User: What surface does this nanobody cover on its target, the HPt domain-containing protein from Thioalkalivibrio sulfidiphilus?

Target: MSQGDEPLVSELAAEDELFHPAIECFIQGLPQIRESLRRAMDSRAWHEVAELIHRLKGAGGGVGYPQVTELAQHIEALLRAGHHDRAHDLLTQMDRLLDRILAGAHLSLSSARTG

Starting nanobody: DVQLVESGGGLVNPGGSLRLSCAASGRTFSNRAMGWFRQAPGKEREFVVAIIYDDIIIDAVSLEGRFTISRDNAKNTVYLQINSLRPEDTAVYYCASGRQRPGLIAEDPEQYDYWGQGTLVTVSS

Folding the sequences together gives this model.
Amino acid sequence: MSQGDEPLVSELAAEDELFHPAIECFIQGLPQIRESLRRAMDSRAWHEVAELIHRLKGAGGGVGYPQVTELAQHIEALLRAGHHDRAHDLLTQMDRLLDRILAGAHLSLSSARTG
Amino acid sequence: DVQLVESGGGLVNPGGSLRLSCAASGRTFSNRAMGWFRQAPGKEREFVVAIIYDDIIIDAVSLEGRFTISRDNAKNTVYLQINSLRPEDTAVYYCASGRQRPGLIAEDPEQYDYWGQGTLVTVSS
């Protein structure tokens, strides 16, 4: 049974511990990115939203969160087309996704954690 | 063995609603991107909506939110709710299943390797 609101673990975390520093760096930056996105959305600063989303698109897949890259790609397309209400719906999904990544951080970085 | 089976198509009046079902199996449902496409006579296959990574919903902008996807994980089934039906919605609707991997483009039919045989929706004109 799928659990759509469970903590989200990096797909690279189990593959190779060499990815852990990059995963950790990404995760440590997420609270600031979430705050910046919320502020930009509230002020309707769509160019700033697009810049933040572009950064997430570039980083997410490289640290084992293809969900971030895939969703960011669609948000960018909507922003380019001026569909701001539709982009807002996907941005809400992005914030929830980032929250799930934060909730799963200890599991993503737990290669040395066995108990 | 049939991997994806659509049902629920039929003749409907303009302005009506219709719900399509797609019964999948564990092989075509678990950890898979699930999507709906349609093909009207003489037209290319068109993306409608997908659900990826269990709960991320990507829909076609041109369809203005009239199409909603949901999934029932206990039954390995996805649904397509079609509202405010119009004659141009007349098409064969296909359920599709694809692998989830980096760079997935939910709108691209080549991302999907399992397809149902389709169910016909006809909206009277």

Model: It covers a mostly helical surface, where target Pro66 and Leu71 lie among polar residues such as Gln67, Glu70 and His74. The binder's CDR2 loop packs there and forms salt bridges with target Arg86 and Arg100, while CDR3 contributes hydrogen bonds. Numbering runs sequentially along each chain, without an antibody scheme. All structures and binding outcomes here are computed predictions, not measurements.

User: What happens when binder Ile58 changes to Met?

Model: The change is predicted to be harmful, so the starting design stays. Ile58, in CDR2, rests against target His74, whereas with Met the binder has no reliable placement. The branched shape of isoleucine may suit this spot better than a long, flexible side chain.

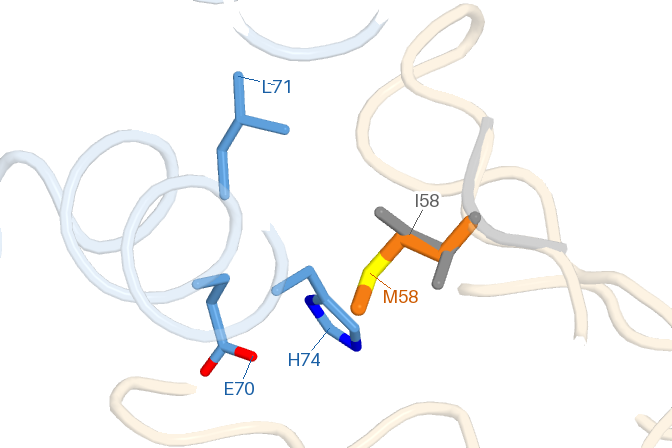
Binder Ile58 to Met, overlaid on the earlier pose, with the old side chain gray, the new one orange, and target Glu70, Leu71 and His74 blue. Only one of the repeated predictions is pictured each time, with dashes for its possible hydrogen bonds; the description keeps to bonds found in a majority of the models.

User: And binder Gly98 to Arg?

Model: This is predicted to stabilize the complex, and it becomes the best design so far. Gly98, in CDR3, has no lasting contact, but Arg forms a salt bridge with target Glu70. Binder Gly103 and Leu104 lose their backbone hydrogen bonds to that glutamate, while binder Ile52 now packs against it and binder Pro102 meets target Pro66. The charge pairing and new packing seem to outweigh the losses.

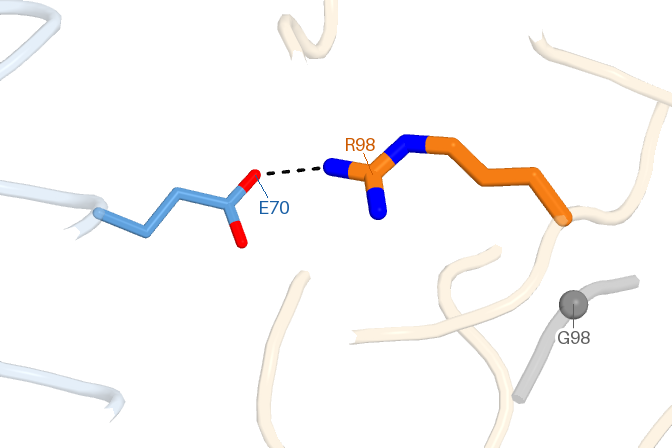
Binder Gly98 to Arg, with target Glu70.

User: What about binder Ile52 to Leu with Ile105 to Thr?

Model: The pair is predicted to be very harmful and is dropped. Beforehand, Ile52 in CDR2 lies against target Glu70, and Ile105 in CDR3 grazes target Gln73 and His74. Afterwards the binder's position is uncertain, and neither change can be blamed alone.

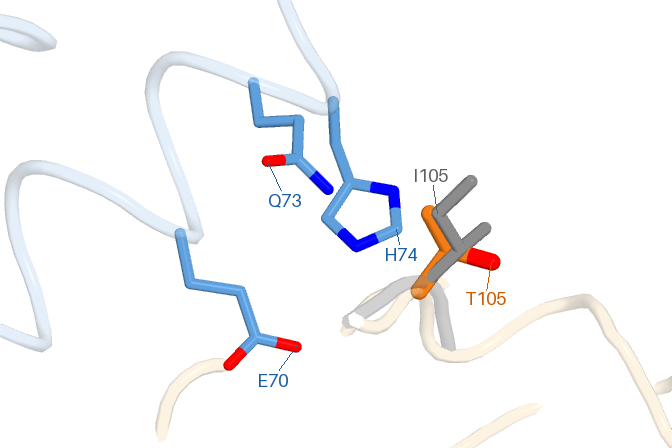
Binder Ile105 to Thr, overlaid on the earlier pose, with target Glu70, Gln73 and His74.

User: How do binder Tyr53 to Trp and Asp59 to Pro fare?

Model: Together these CDR2 changes are predicted to be helpful, and both carry forward. Trp keeps the tyrosine's packing against target Pro66, Gln67 and Glu70 and adds a hydrogen bond to Glu70, as suits a broad ring with an NH donor. Pro gives up the salt bridge to target Arg86 and only brushes target Leu90. In the binder's framework, Val61 shifts from target Arg86 to Leu78, and the binder's Leu63 backbone bonds to that arginine. The trial does not separate the two changes.

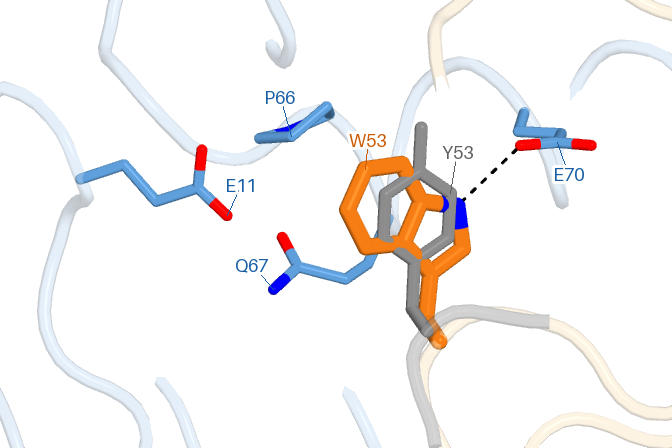
Binder Tyr53 to Trp, with target Glu11, Pro66, Gln67 and Glu70.

User: What follows from binder Ile58 to Val and Leu104 to Arg?

Model: They are predicted to destabilize the complex, so neither stays. Ile58 now touches target His74 and Leu90, but the shorter Val keeps only His74. In CDR3, Arg104 loses the backbone hydrogen bond to target Gln73, merely skimming it and Glu70. Binder Pro59 gains packing against target Arg86 as binder Leu63 loses its bond there. Either change could carry the cost.

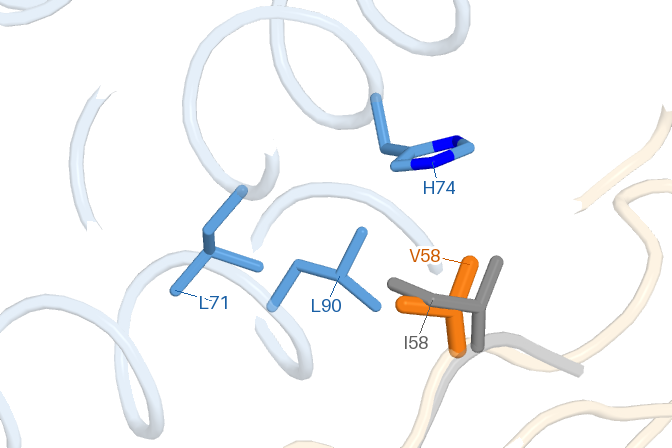
Binder Ile58 to Val, with target Leu71, His74 and Leu90.

User: And binder Leu104 to Phe?

Model: A large destabilization is predicted, and Leu stays. Phe packs against target Glu70 in place of the backbone bond to target Gln73, and binder Arg98 loses its salt bridge. The ring may crowd the arginine away from its partner.

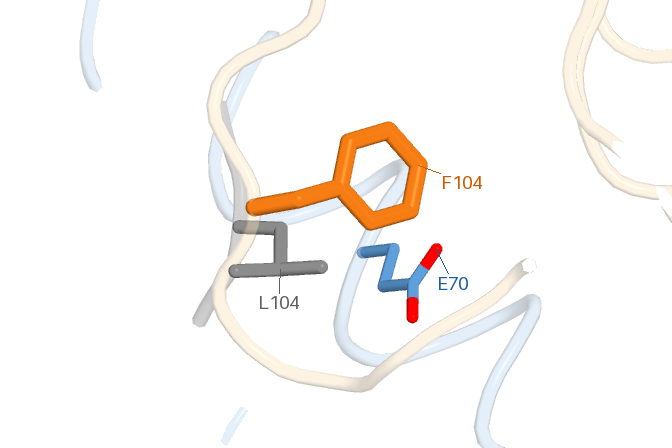
Binder Leu104 to Phe, with target Glu70.

User: What about binder Asp55 to Tyr with Leu104 to Glu?

Model: This trial is predicted to be harmful and is set aside. In CDR2, Tyr55 trades a salt bridge with target Arg100 for a hydrogen bond to it and packing against target Gln3, Gly4 and Arg100. Glu104 loses the backbone bond to target Gln73 and sits loosely by the target's like-charged Glu70. Binder Ala106 gains a backbone bond to target His74, but poorer charge matching may outweigh the additions.

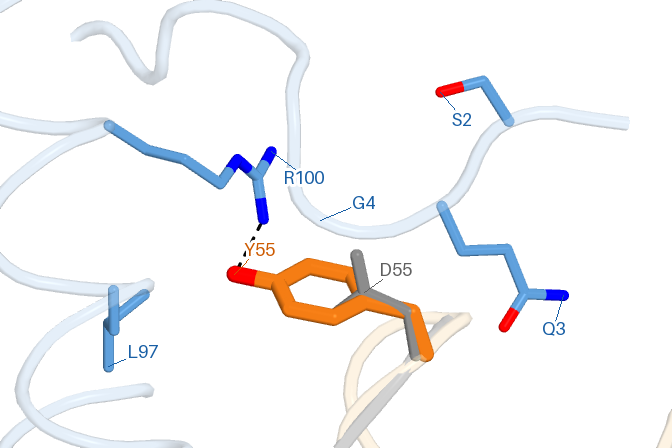
Binder Asp55 to Tyr, with target Gln3, Gly4 and Arg100.

User: How about binder Ile52 to Leu with Arg98 to Gly?

Model: These are predicted to destabilize the complex greatly, and both are discarded. Ile52 and Arg98 both engage target Glu70, by packing and by charge, and without them no dependable arrangement emerges. Losing the salt bridge plausibly matters, though Leu may contribute.

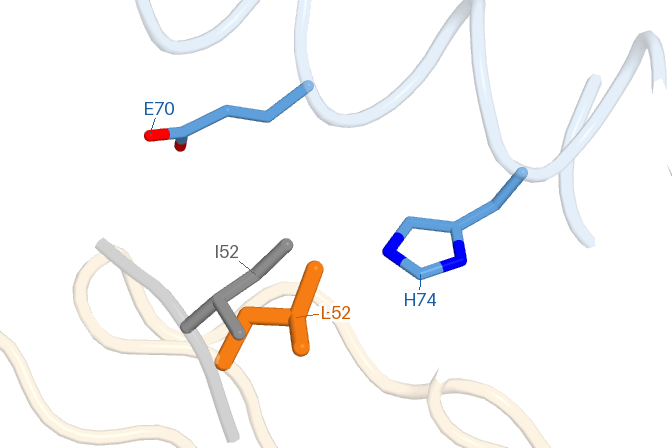
Binder Ile52 to Leu, with target Glu70 and His74.

User: And binder Ile52 to Arg with Ala106 to Asn?

Model: The combination is predicted to be very harmful and is not kept. Ile52 presses on target Glu70, and Ala106 in CDR3 lightly meets target His74, but the variant cannot be placed with confidence. Arg may lack room despite its complementary charge, although Asn could also be responsible.

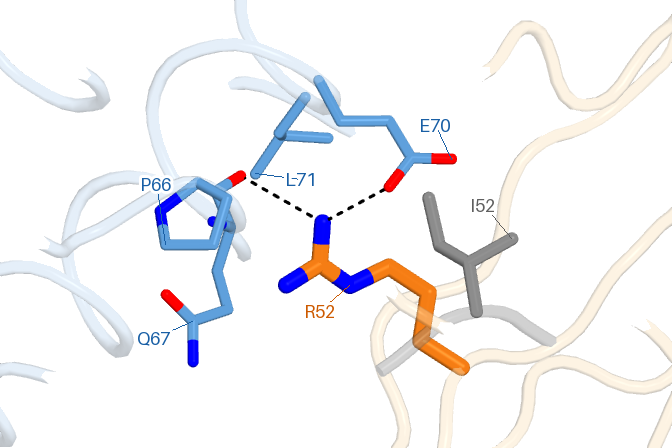
Binder Ile52 to Arg, with target Pro66, Gln67, Glu70 and Leu71.

User: What does binder Ile105 to Val do?

Model: It is predicted to be harmless but no advance, so Ile stays. Ile105 has no persistent contact, and Val only grazes target Glu70, Gln73 and His74, so there is probably little to lose by trimming it.

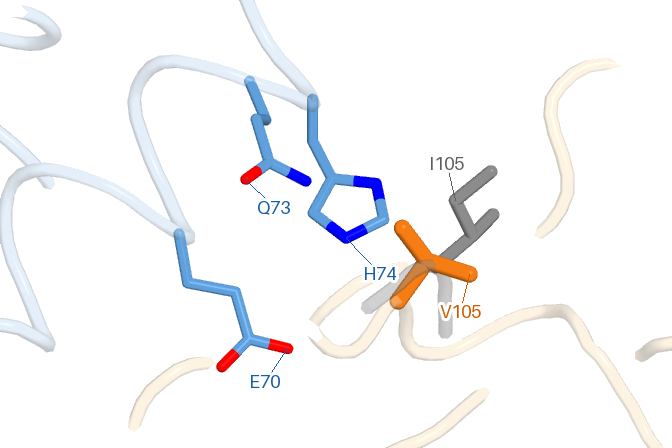
Binder Ile105 to Val, with target Glu70, Gln73 and His74.

User: And binder Glu107 to Leu?

Model: Predicted stability is about the same, and the best design so far stands. This CDR3 residue loses its hydrogen bond to target His74, while binder Val61 and Leu63 release target Leu78 and Arg86. Those contacts appear dispensable.

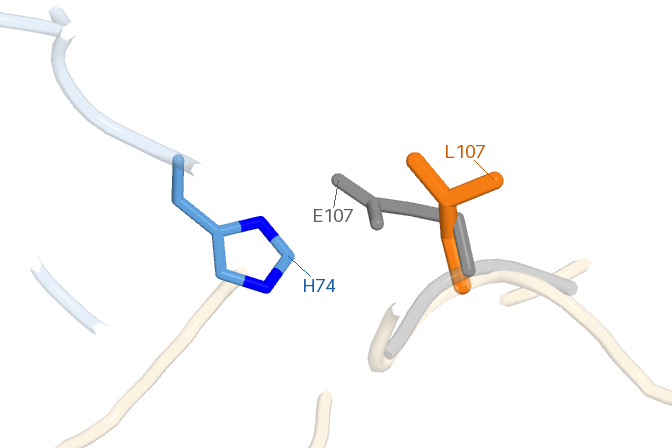
Binder Glu107 to Leu, with target His74.

User: What comes of binder Ile56 to Ala with Ile58 to Met?

Model: That trial is predicted to be very harmful and is not carried forward. In CDR2 of the best design so far, Ile56 covers target Gln67, Leu71 and Leu97, and Ile58 covers target His74 and Leu90. Shrinking one and reshaping the other leaves no dependable placement, probably through lost nonpolar packing.

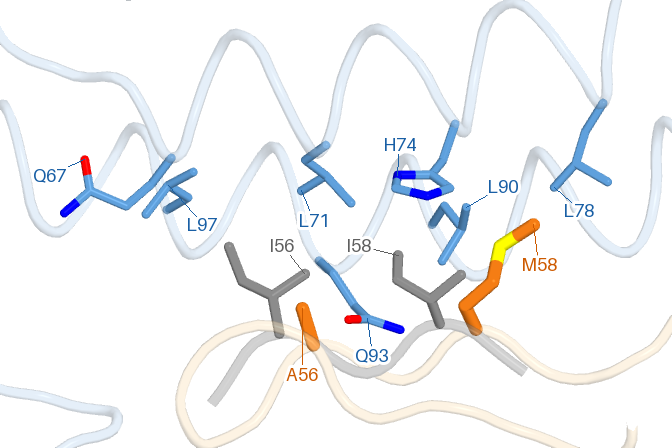
Binder Ile56 to Ala and Ile58 to Met, with target Leu71, His74, Leu90 and Leu97.

User: What about binder Pro102 to Leu with Glu107 to Thr?

Model: These CDR3 changes are predicted to stabilize the complex greatly, and the variant becomes the best design so far. Leu keeps the proline's contacts with target Pro66 and Thr69 and also reaches target Gly61, whose lack of a side chain may leave room for it. Thr107 gives up the hydrogen bond to target His74, which the backbone of binder Ala106 takes over. Binder Leu63 loses its bond to target Arg86. The loop may sit more snugly, but the credit belongs to the pair.

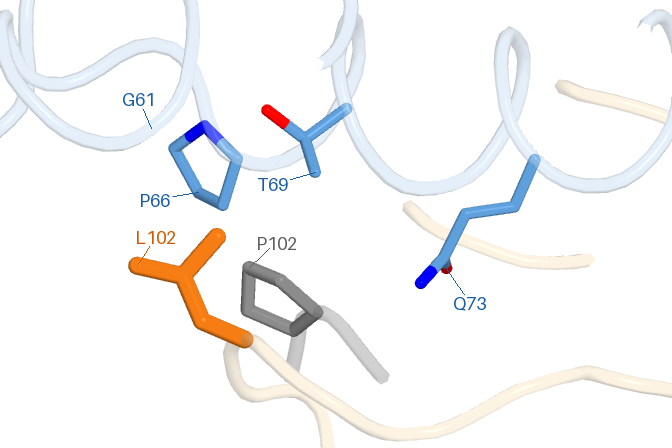
Binder Pro102 to Leu, with target Gly61, Pro66, Thr69 and Gln73.

User: And binder Ile58 to His?

Model: That is predicted to be very harmful, so Ile stays. Ile58 fits against target His74 and Leu90, while His leaves the binder without a convincing position. A flat, polar ring probably matches this site poorly.

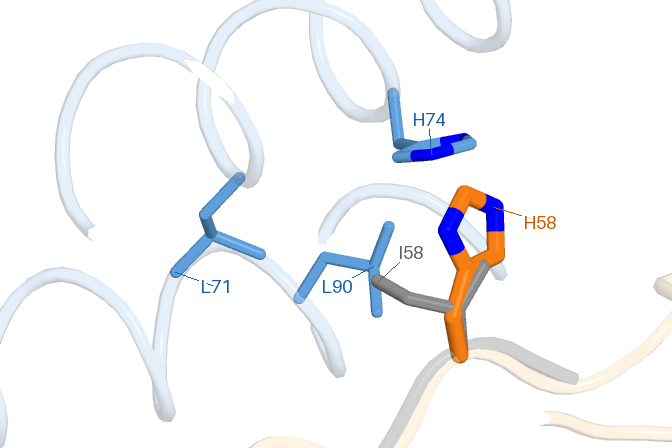
Binder Ile58 to His, overlaid on the earlier pose, with target Leu71, His74 and Leu90.

User: How do binder Ile56 to His and Leu102 to Tyr fare?

Model: Strong destabilization is predicted, and neither is adopted. Ile56 in CDR2 covers target Leu71 and Leu97, and Leu102 covers target Gly61, Pro66 and Thr69. The variant's contacts are uncertain, but either ring could disturb a close fit.

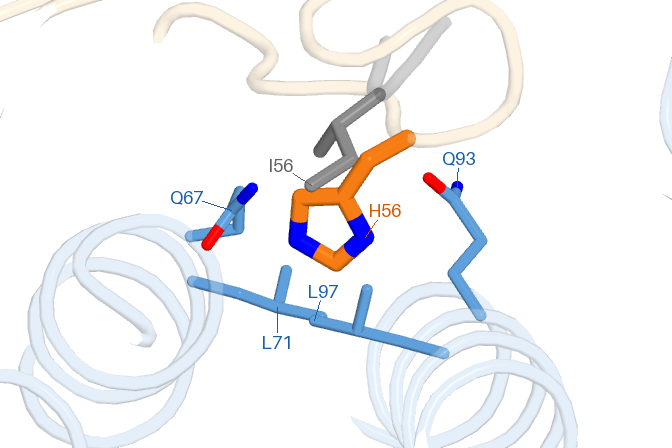
Binder Ile56 to His, with target Gln67, Leu71, Gln93 and Leu97.

User: What about binder Leu102 to Glu?

Model: It is predicted to be harmful, and Leu remains. Glu still reaches target Gly61 and Thr69 but loses Pro66, suggesting that this patch prefers a nonpolar partner that spans all of it.

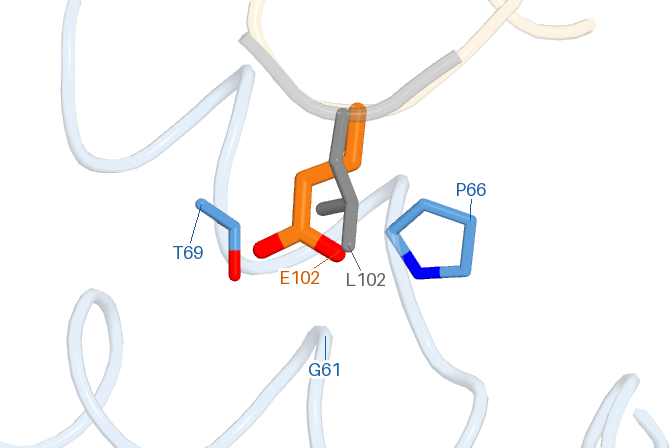
Binder Leu102 to Glu, with target Gly61, Pro66 and Thr69.

User: And binder Asp54 to Asn with Ile56 to Tyr?

Model: The pair is predicted to destabilize the complex severely and is dropped. Asp54, in CDR2, only brushes target Gln3, whereas Ile56 lies against target Leu71 and Leu97. No reliable placement remains. The bulky Tyr is the likelier cause, though it is not isolated here.

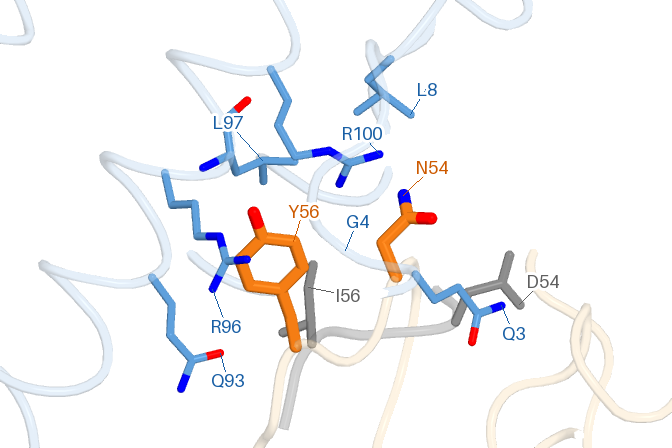
Binder Ile56 to Tyr and Asp54 to Asn, with target Gln3, Gln93, Leu97 and Arg100.

User: What follows from binder Asp54 to Glu and Leu102 to Trp?

Model: They are predicted to be harmful, so neither stays. Glu54 loses the faint contact with target Gln3, and Trp keeps target Gly61 and Pro66 but misses Thr69. Shape may matter more than size at binder position 102.

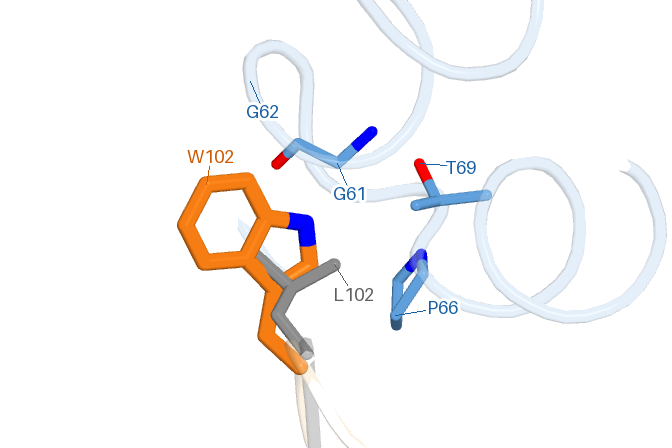
Binder Leu102 to Trp, with target Gly61, Gly62, Pro66 and Thr69.

User: And binder Asp54 to Gln?

Model: This is predicted to be harmless, with no gain, so Asp stays. The glancing contact with target Gln3 disappears and seems to contribute little.

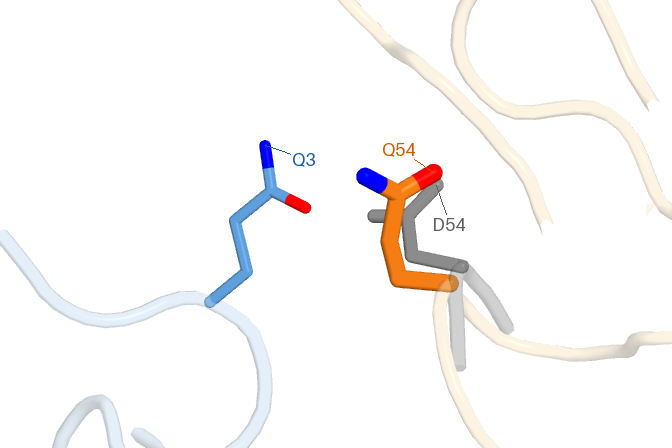
Binder Asp54 to Gln, with target Gln3.

User: Which design is best overall?

Model: The binder combining Tyr53 to Trp, Asp59 to Pro, Gly98 to Arg, Pro102 to Leu and Glu107 to Thr. It is predicted to form a far more stable complex than the starting design, with a confidently modelled interface.

Final nanobody: DVQLVESGGGLVNPGGSLRLSCAASGRTFSNRAMGWFRQAPGKEREFVVAIIWDDIIIPAVSLEGRFTISRDNAKNTVYLQINSLRPEDTAVYYCASRRQRLGLIATDPEQYDYWGQGTLVTVSS

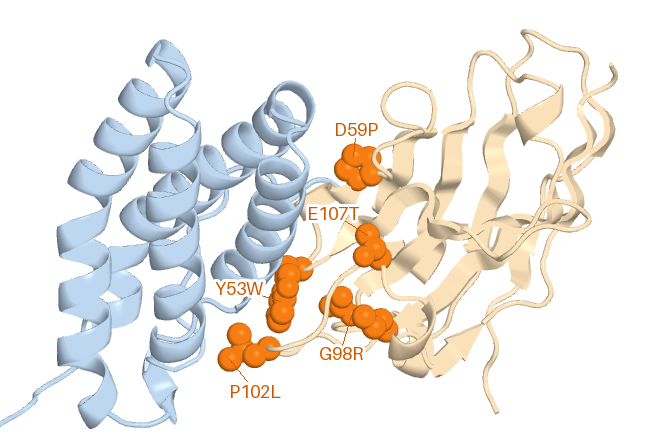
The whole final complex, with the target pale blue, the binder pale orange and the changed side chains as orange spheres.

User: What does this target want from a binder?

Model: The predictions favor surrounding target Glu70 with a positive charge from binder Arg98, packing from Ile52 and a hydrogen-bonding aromatic at Trp53. They also favor branched, nonpolar binder side chains: Ile56 against target Leu71 and Leu97, Ile58 against target His74 and Leu90, and Leu102 across target Gly61, Pro66 and Thr69. Binder Asp55 pairs with target Arg100, and the backbones of binder Ile57 and Ala106 supply hydrogen bonds.

Binder positions 54, 105 and 107 tolerate some variation. The predictions disfavor designs that replace the binder's isoleucines at 52, 56 or 58, put an acid or large ring at 102, or replace Leu104, although several of these lessons rest on paired changes.